Minibinder design against a YbjN domain-containing protein

Target, a YbjN domain-containing protein: MAYETDGNLNDAALKAHLHRAFDDQIPNFGSYNLVYATGNAGGSGCFIVGFRRQPLELVIAPVNPATLTPRDAAVSINLTNLSHLAEVRDGGFEVGTSTGRVFRFEVATHPSIEVPPSVSPDGGTRTLLEQEIDAEDFVGFMDEFMTRVDELASASSA

Starting minibinder: MEKLLYESDLVRIIQIGDEVWAFTKKGVIFRKRFDNKSFVRLSIDVIDEDGEEREINVLVRVEKSN

Predicted structure:
Amino acid sequence: MAYETDGNLNDAALKAHLHRAFDDQIPNFGSYNLVYATGNAGGSGCFIVGFRRQPLELVIAPVNPATLTPRDAAVSINLTNLSHLAEVRDGGFEVGTSTGRVFRFEVATHPSIEVPPSVSPDGGTRTLLEQEIDAEDFVGFMDEFMTRVDELASASSA
Amino acid sequence: MEKLLYESDLVRIIQIGDEVWAFTKKGVIFRKRFDNKSFVRLSIDVIDEDGEEREINVLVRVEKSN
């Protein structure tokens, strides 16, 4: 049990819900770290974003913002299908794939999120999800992603 | 032949042959030659719409000439 106070009961339940929604699409045995992300700067939608360092991978799972359930097929992104990755501000990203899909999102430390009826009897309310540690980890991961790709390209010439 | 790699309100990045060029809205030109790479990482200083200076980081896939 990670962390509980009166204000964190919805938080723990929301995180458990987000993990289940992600796992339903991505069989992974807990290998991904997850963050909640929202559309930014010309992007729209809500996402569960999974990431892992070994093997290097980013997974973008679109979700319905009201129910926090899968809205579209999750997209796995690695070196084989990445076209570009941009960090335009702390926590703000754009990721493009070789098929022309583009995701624009931000990962806030305390994003506003809908509490769906399946998580709380008072469903339809909004709260702030506390994910500061995971959001900071994600920003570090994205920088590491860019660094490792650059190092791999440079190492081939050594 | 030019190929658009990335575009936002702050920067436009294109590939010309074995070079990657970045243009900001202030007219600053950034050019980086690459050799035998599939990706190029750029760190570009820009001034946003609020007049604040910041650095953006972009990784782009590039195409080799056939």
């Amino acid at each position: 049990m990670a962390y509980e106070t009166d204000g964190n009961l919805n938080d723990a339940a929301l995180k458990a819900h987000l993990h289940r929604a992600f796992d339903d699409q991505i069989p992974n045995f807990g290998s991904y770290n997850l963050v909640y992300a929202t559309g930014n700067a010309g992007g729209s939608g809500c996402f569960i974003v999974g990431f892992r360092r070994q093997p290097l991978e980013l997974v973008i799972a679109p979700v319905n913002p009201a129910t926090l359930t899968p809205r579209d097929a999750a997209v796995s992104i690695n070196l084989t299908n990445l076209s570009h990755l941009a960090e335009v501000r702390d926590g703000g990203f754009e990721v493009g794939t070789s098929t022309g899909r583009v995701f624009r999102f931000e990962v806030a430390t305390h994003p506003s999120i809908e509490v769906p009826p399946s998580v709380s009897p008072d469903g339809g309310t909004r709260t702030l999800l506390e994910q500061e540690i995971d959001a900071e980890d994600f920003v570090g991961f994205m920088d590491e992603f860019m660094t490792r790709v650059d190092e791999l390209a440079s190492a081939s010439s050594a | 032949m030019e190929k658009l790699l990335y575009e936002s309100d702050l920067v436009r990045i294109i590939q010309i042959g074995d070079e990657v060029w970045a243009f900001t809205k202030k007219g600053v030109i950034f050019r980086k030659r690459f050799d035998n790479k599939s990706f190029v990482r750029l760190s570009i200083d820009v001034i946003d719409e609020d007049g604040e200076e910041r650095e953006i980081n972009v990784l782009v896939r590039v195409e080799k000439s056939n």

Every structure and every effect on binding described here was predicted by computation, not measured.

Round 1. V58W replaced the binder's Val58, which rested against the target's Ala86. After this replacement, the binder showed a predicted loss in affinity relative to the starting design, which remained the incumbent. The variant could not be placed reliably on the target, so its contacts were unknown. Tryptophan may have been too bulky for the space valine occupied.

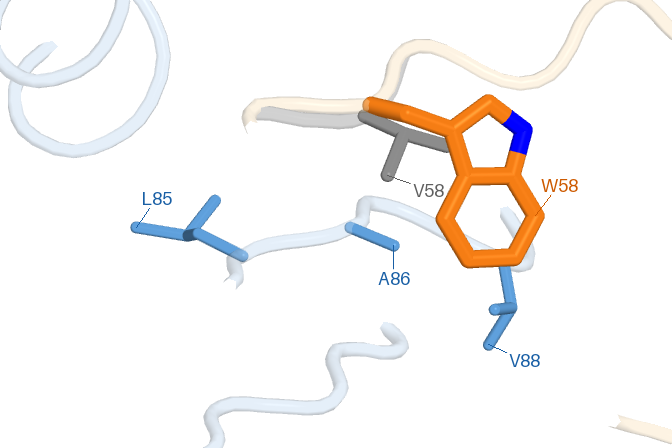
V58W near target Leu85, Ala86 and Val88, with the old side chain gray, the new one orange and target residues blue. Throughout, dashed lines are the polar contacts of just the one model drawn; the discussion ignores those that don't recur across predictions.

Round 2. V60F changed the binder's Val60, which only grazed Ser83 and His84 on a target strand. The computed outcome was a loss of binding, and the incumbent stood. The phenylalanine leaned on His84, while binder Arg61 lost its hydrogen bond to the backbone of target Thr80. The ring may have disturbed the local fit.

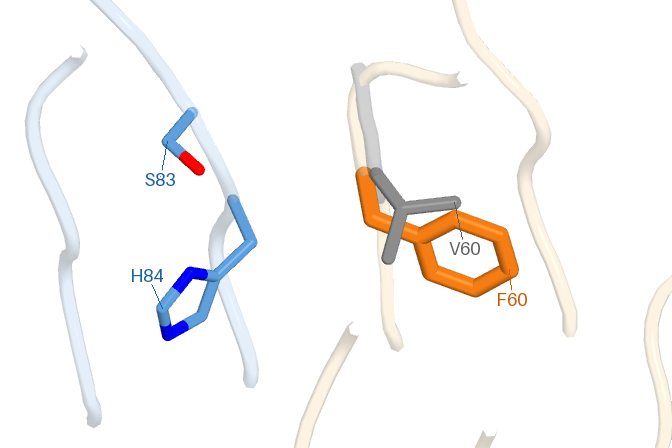
V60F beside target Ser83 and His84.

Round 3. F39Y/R61V altered two binder residues. Phe39 had lain against target Leu82 and Val149. Arg61 had hydrogen-bonded to the backbone of the target loop at Leu79, Thr80 and Leu82, and paired backbone to backbone with Ser83. The pair rendered the binder less potent in the prediction and was dropped. No dependable bound structure emerged, and neither replacement could be blamed alone.

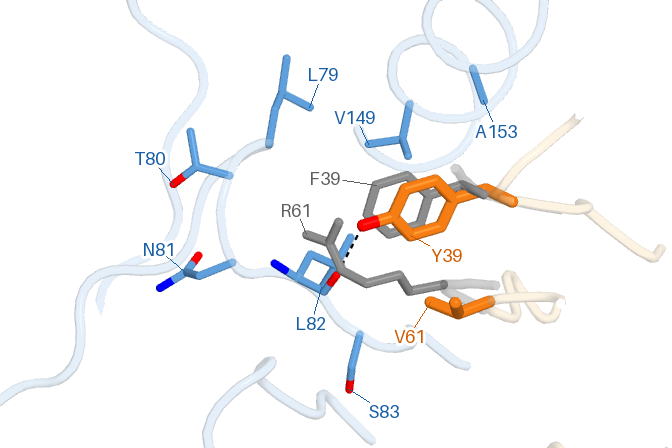
F39Y/R61V with target Leu79 through Ser83, Val149 and Ala153.

Round 4. R61L removed the binder arginine that reached the backbone of that target loop. The variant showed parity in predicted affinity with the incumbent and was not adopted. Leucine lost the loop hydrogen bonds but kept the backbone bond to target Ser83. Elsewhere, binder Glu49 gained a salt bridge to target Arg89, and binder Asn57 bonded further with target Glu87. Either the loop bonds contributed little or these gains offset them.

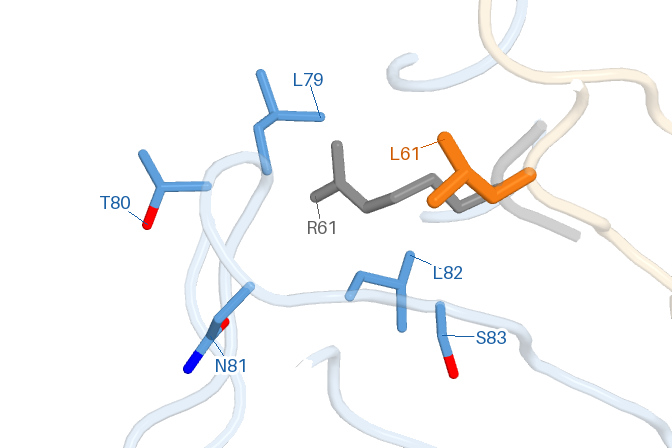
R61L beside target Leu79 through Ser83.

Round 5. L5T/V60L changed two marginal binder residues: Leu5 brushed target His84, and Val60 brushed both Ser83 and His84. The modelled outcome was no real change in binding, so the incumbent stayed. The threonine made no lasting contact and the new leucine stayed marginal, suggesting that neither side chain bore much of the interface.

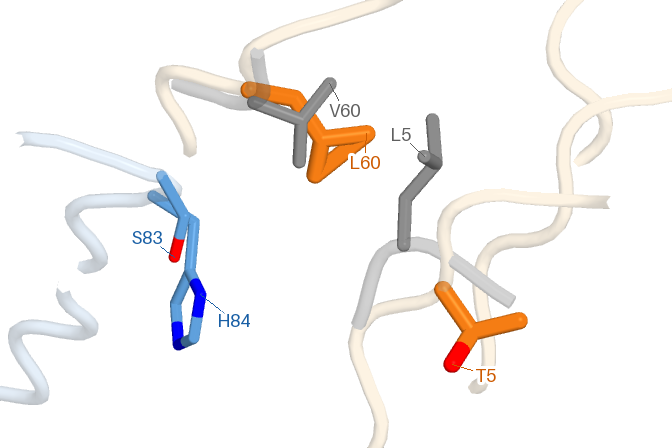
L5T/V60L near target Ser83 and His84.

Round 6. F39W/N57E replaced binder Phe39, which touched target Leu82 and Val149, and binder Asn57, which touched target Met146 and shared a backbone hydrogen bond with Glu87. The pair was predicted to make the binder less potent and was set aside. Tryptophan kept the old contacts and added target Ser83, but glutamate hardly engaged the target. The salt bridge to target Asp150 passed from binder Lys37 to Arg41, which let go of target Thr147. An acid near target Glu87 and Asp143 may have been repelled, although the larger ring could also have been responsible.

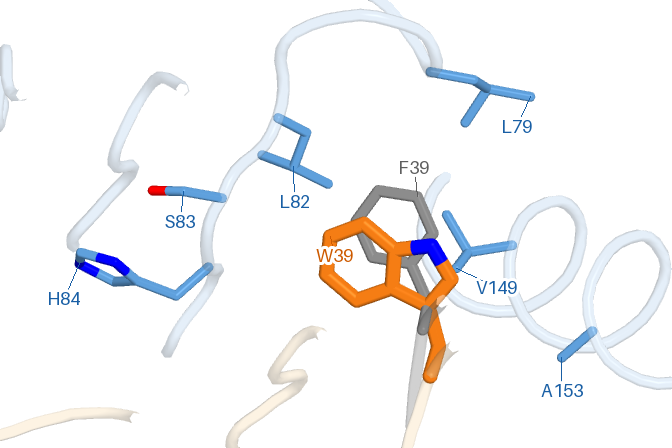
F39W with target Leu82, Ser83, Val149 and their neighbours.

Round 7. F39V shrank the binder side chain spanning Leu82 in the target's loop and Val149 on its helix. Predicted affinity fell below that of the incumbent, which was retained. The complex was too uncertain to show new contacts, but valine was probably too short to cover this hydrophobic patch.

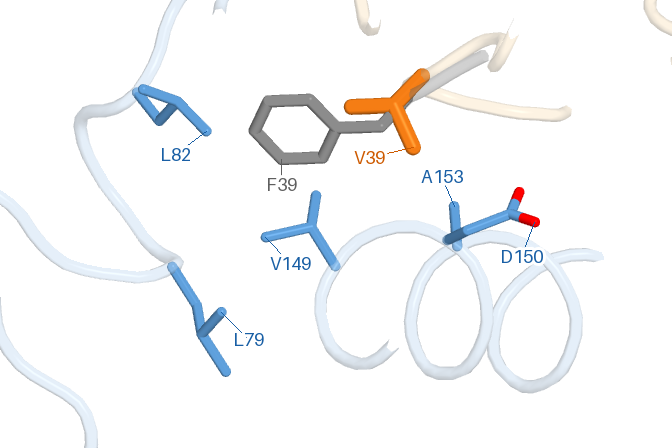
F39V with target Leu79, Leu82, Val149, Asp150 and Ala153.

Round 8. L59S replaced binder Leu59, whose backbone paired with target Leu85 while its side chain nestled against Met146 and Val149 on the target helix. The computed outcome was a large loss of binding, and leucine stayed. No credible bound arrangement was found. A small polar serine presumably left those nonpolar target side chains without a partner.

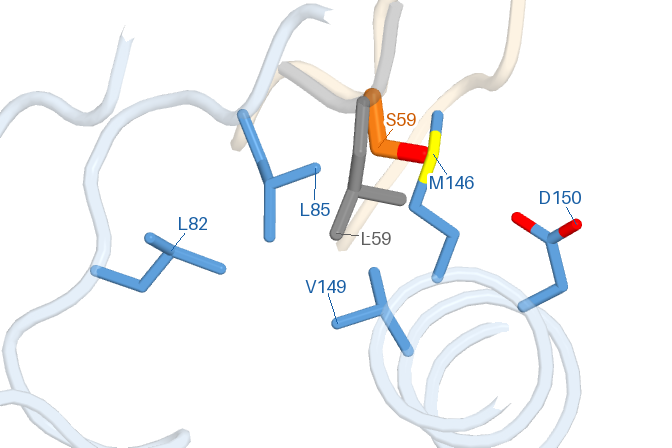
L59S among target Leu82, Leu85, Met146, Val149 and Asp150.

Round 9. L59M gave the same binder position, facing target Met146 and Val149, a longer hydrophobic side chain. It rendered the binder less potent in the model and was not kept. Methionine preserved leucine's contacts and also reached target Asp150, so lost contacts did not explain the result. Leucine's branched, less flexible shape may simply have fitted better.

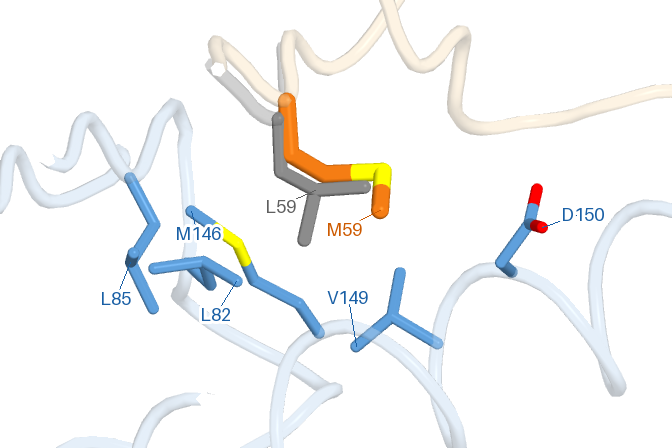
L59M among target Leu82, Leu85, Met146, Val149 and Asp150.

Round 10. R61S shortened binder Arg61, which had bonded to the target backbone at Leu79, Thr80, Leu82 and Ser83. Predicted affinity was level with that of the incumbent, which stayed. Serine kept the backbone pairing with Ser83 and also bonded to that backbone through its hydroxyl, while binder Glu49 again found target Arg89. As in round 4, the arginine side chain appeared dispensable.

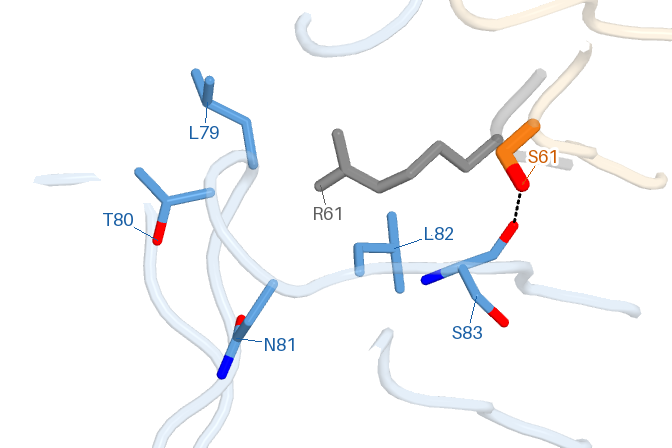
R61S beside target Leu79 through Ser83.

Round 11. R54A trimmed binder Arg54, which lay against the similarly charged target Arg89. The predicted outcome was essentially unchanged binding, and the replacement was not carried forward. Alanine had no persistent contact with the target. Relief of repulsion and loss of packing may have cancelled out.

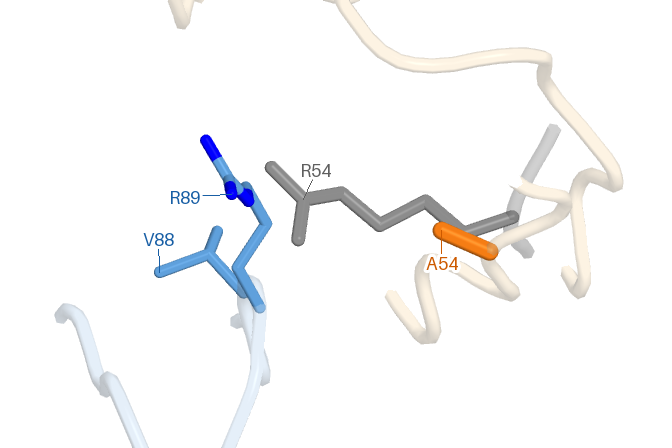
R54A near target Val88 and Arg89.

Round 12. Y6F/E7D altered the binder's first strand, where Tyr6 lay across target His84, Ala86 and Glu94, and binder Glu7 had no regular partner on the target. The pair was predicted to make the binder more potent, and this design became the incumbent. Phenylalanine touched the same residues as tyrosine, and aspartate stayed off the interface. The contacts therefore did not explain the gain, and neither replacement was tested alone.

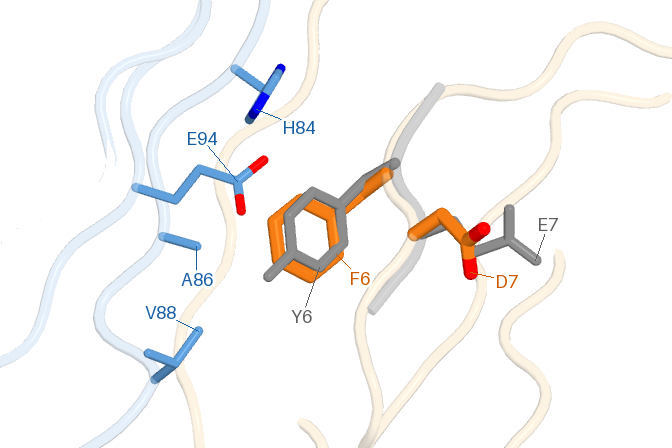
Y6F/E7D with target His84, Ala86, Val88 and Glu94.

Round 13. R61P replaced binder Arg61, then bonded to the backbone of target Leu79 and Leu82 and paired with Ser83. The variant showed a loss in predicted affinity relative to the incumbent and was discarded. Proline still touched Ser83 but made none of those hydrogen bonds. Binder Phe39 also left target Leu82, and binder Arg54 lost a bond to target Val88. Proline lacks a backbone amide hydrogen, so the likely cost was the strand pairing that leucine and serine had both preserved.

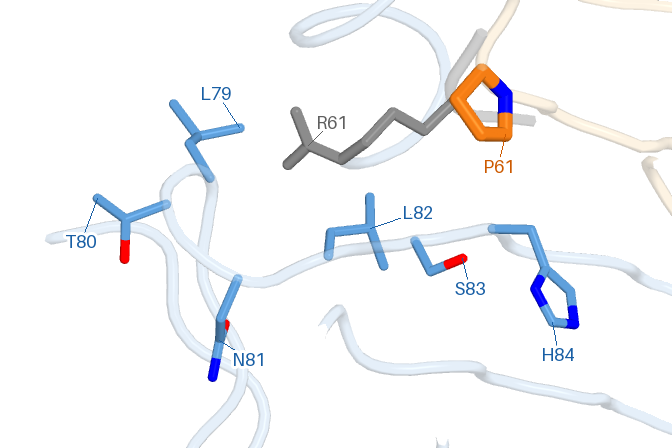
R61P beside target Leu79 through His84.

Round 14. N57K replaced binder Asn57, which paired with the backbone of target Glu87 and touched Met146. The computed outcome was a gain in binding, and the replacement joined the incumbent. Lysine kept both contacts and formed a salt bridge with target Asp143, while binder Arg41 gave up its bonds to target Asp143 and Thr147. A long, positive side chain probably suited this spot by lying along the methionine and ending at the acid.

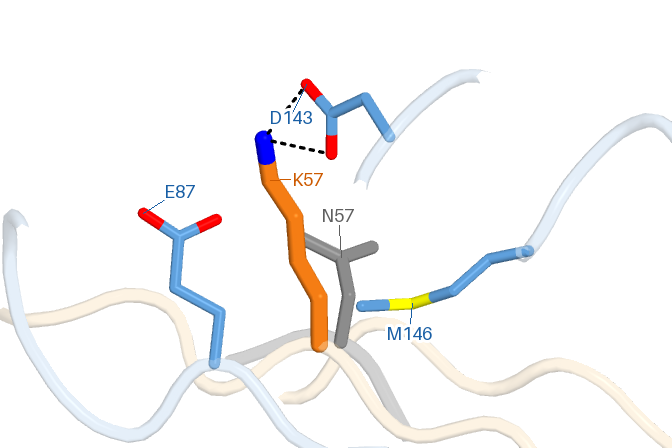
N57K with target Glu87, Asp143 and Met146.

Round 15. R41T/I56Y/R61Y changed three binder residues. Arg41 now lay on target Met146 and formed a salt bridge with Asp150, Ile56 touched target Val88, and Arg61 held the target loop and Ser83. Together they rendered the binder far less potent in the prediction, and the incumbent stood. Threonine offered Asp150 only a hydrogen bond, Tyr56 stayed on Val88, and Tyr61 kept Ser83 but not the loop. A new backbone bond between binder Glu55 and target Arg89 did not compensate. Losing Arg41's reach and charge was a plausible cause, but was not isolated.

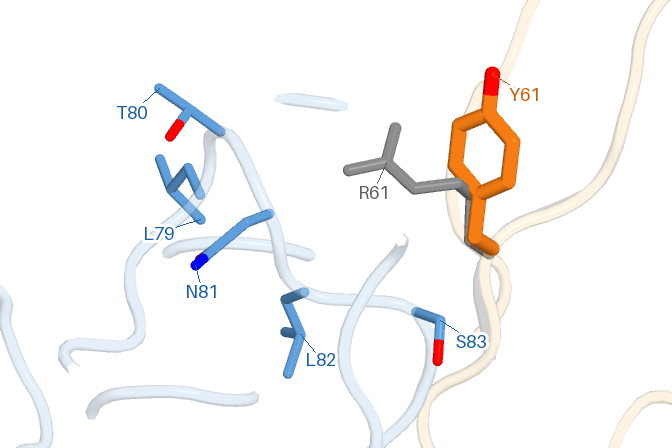
R61Y beside target Leu79 through Ser83.

Round 16. R41I/V60L replaced binder Arg41, the partner of target Met146 and Asp150, and binder Val60, on the fringe of target Ser83 and His84. Modelled affinity dropped relative to the incumbent, and neither was kept. Isoleucine still touched Met146 and Asp150 but could form no salt bridge, leucine remained peripheral, and binder Arg61 lost its bond to target Thr80. Because V60L had been tolerated in round 5, the missing charge was the likelier cause.

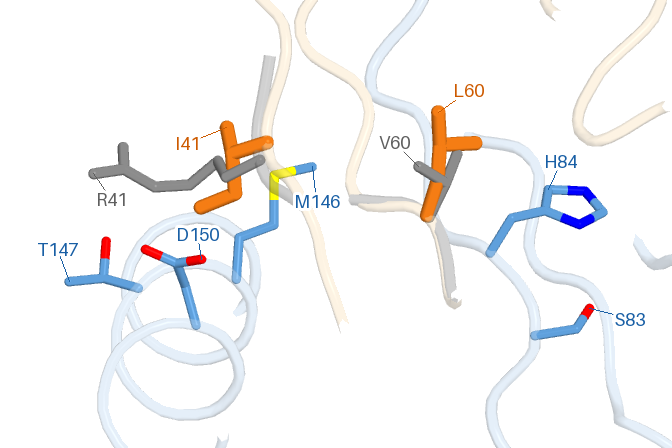
R41I/V60L with target Ser83, His84, Met146, Thr147 and Asp150.

Round 17. I56F put an aromatic ring in place of binder Ile56, which sat against target Val88. The predicted outcome was a loss of binding, leaving the incumbent unchanged. Phenylalanine touched Val88 too and gained no new partner, so the contacts offered no clear reason for the loss.

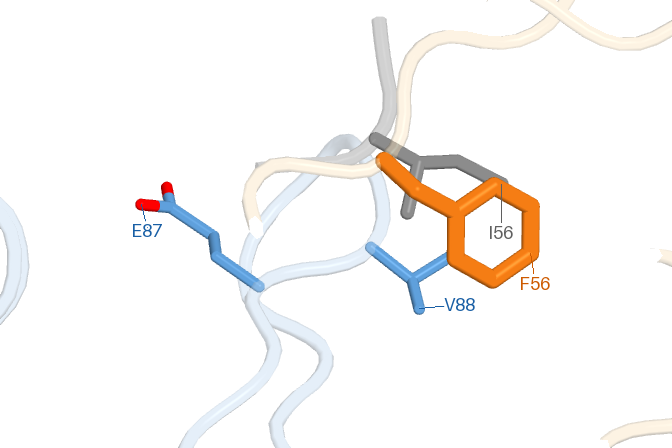
I56F beside target Glu87 and Val88.

Round 18. K37R/R54Q/E55K replaced binder Lys37, salt-bridged to target Asp150; binder Arg54, close against target Arg89; and binder Glu55, which skimmed target Glu87. The set was predicted to make the binder more potent, and all three entered the incumbent. Arg37 kept the salt bridge and added a hydrogen bond to target Ser154, Gln54 touched Arg89 without a like charge, and Lys55 remained marginal. Target Arg89 also gained salt bridges with binder Asp48 and Glu49 and contact with binder Leu10. Better charge matching there may have helped, but removing Arg54 alone had made no difference in round 11, and no single replacement could be credited.

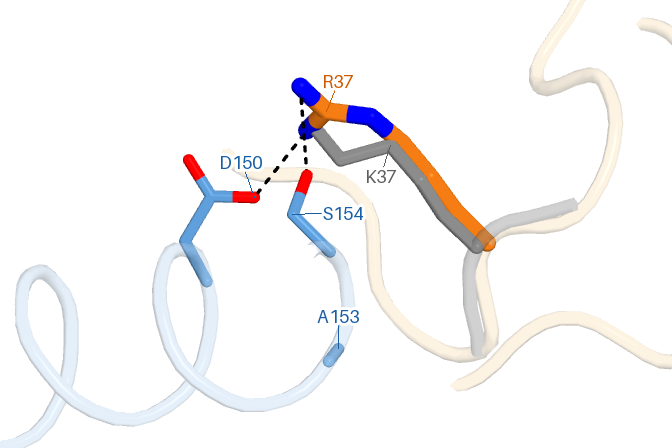
K37R with target Asp150, Ala153 and Ser154.

Round 19. I56Y, this time alone, replaced the binder isoleucine resting on target Val88. The binder showed a gain in predicted affinity over the incumbent, and the tyrosine was kept. It covered both Val88 and Arg89 of the target. Binder Gln54 gained a hydrogen bond to the backbone of target Asp90, and binder Arg41 exchanged its salt bridge with target Asp150 for a hydrogen bond to Thr147. Reaching Arg89 may have distinguished this tyrosine from the rings of rounds 15 and 17, though those were tried with binder Arg54 still present, so the hydroxyl was not necessarily the reason.

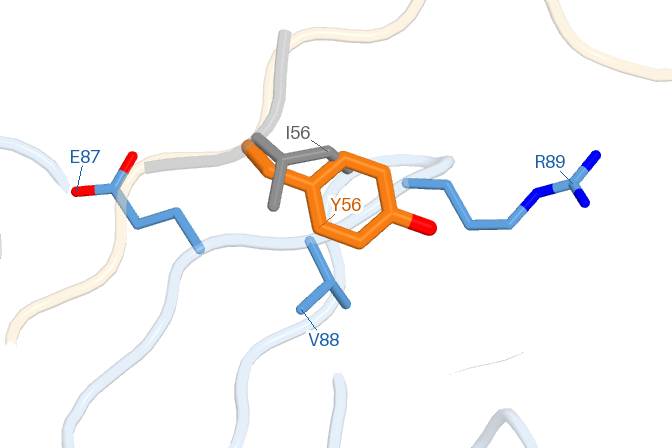
I56Y beside target Glu87, Val88 and Arg89.

The best design came from round 19 and carried Y6F/E7D/K37R/R54Q/E55K/I56Y/N57K. It was predicted to bind far better than the starting design, and its interface was modelled with confidence.

Final sequence: MEKLLFDSDLVRIIQIGDEVWAFTKKGVIFRKRFDNRSFVRLSIDVIDEDGEEQKYKVLVRVEKSN

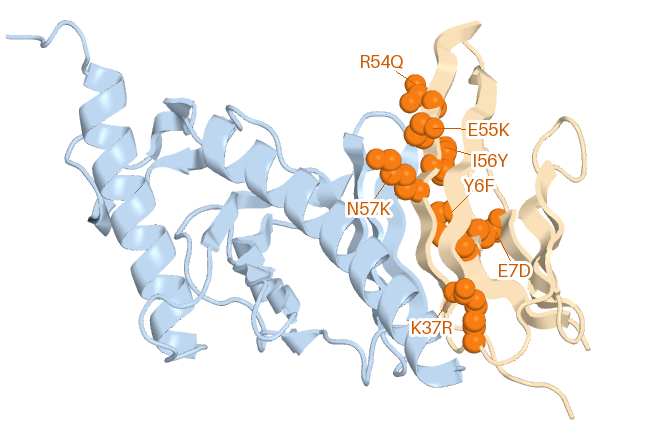
The whole final complex, with the target pale blue, the binder pale orange and side chains that differ from the start as orange spheres.

Overall, the predictions favored a binder strand running along the target's strand, with the backbones of binder positions 57, 59 and 61 bonded to target Glu87, Leu85 and Ser83. Beside this pairing, they favored closely fitted hydrophobic side chains: binder Leu59 against target Met146 and Val149, and binder Phe39 against target Leu82 and Val149. Every variant that changed either fared worse. Modest aliphatic residues suited binder positions 58 and 60, while position 61 accepted arginine, leucine or serine. Binder Phe6, which arrived as part of a pair, covered the target surface around His84 and Ala86.

Around that core, the predictions favored complementary charge. Long, positive side chains at binder positions 37, 41 and 57 faced the target helix bearing Asp143 and Asp150, with the clearest evidence for Lys57. In the best design, target Arg89 met the binder's neutral Gln54, aromatic Tyr56 and acidic Asp9, Asp48 and Glu49.

On the binder, the predictions argued against proline at 61, large rings at 58 or 60, valine at 39, and serine or even methionine at 59. Phenylalanine at 56 was disfavored in the one setting tried. An acid at 57 and a short, uncharged residue at 41 also looked worth avoiding, though that evidence came only from combined replacements.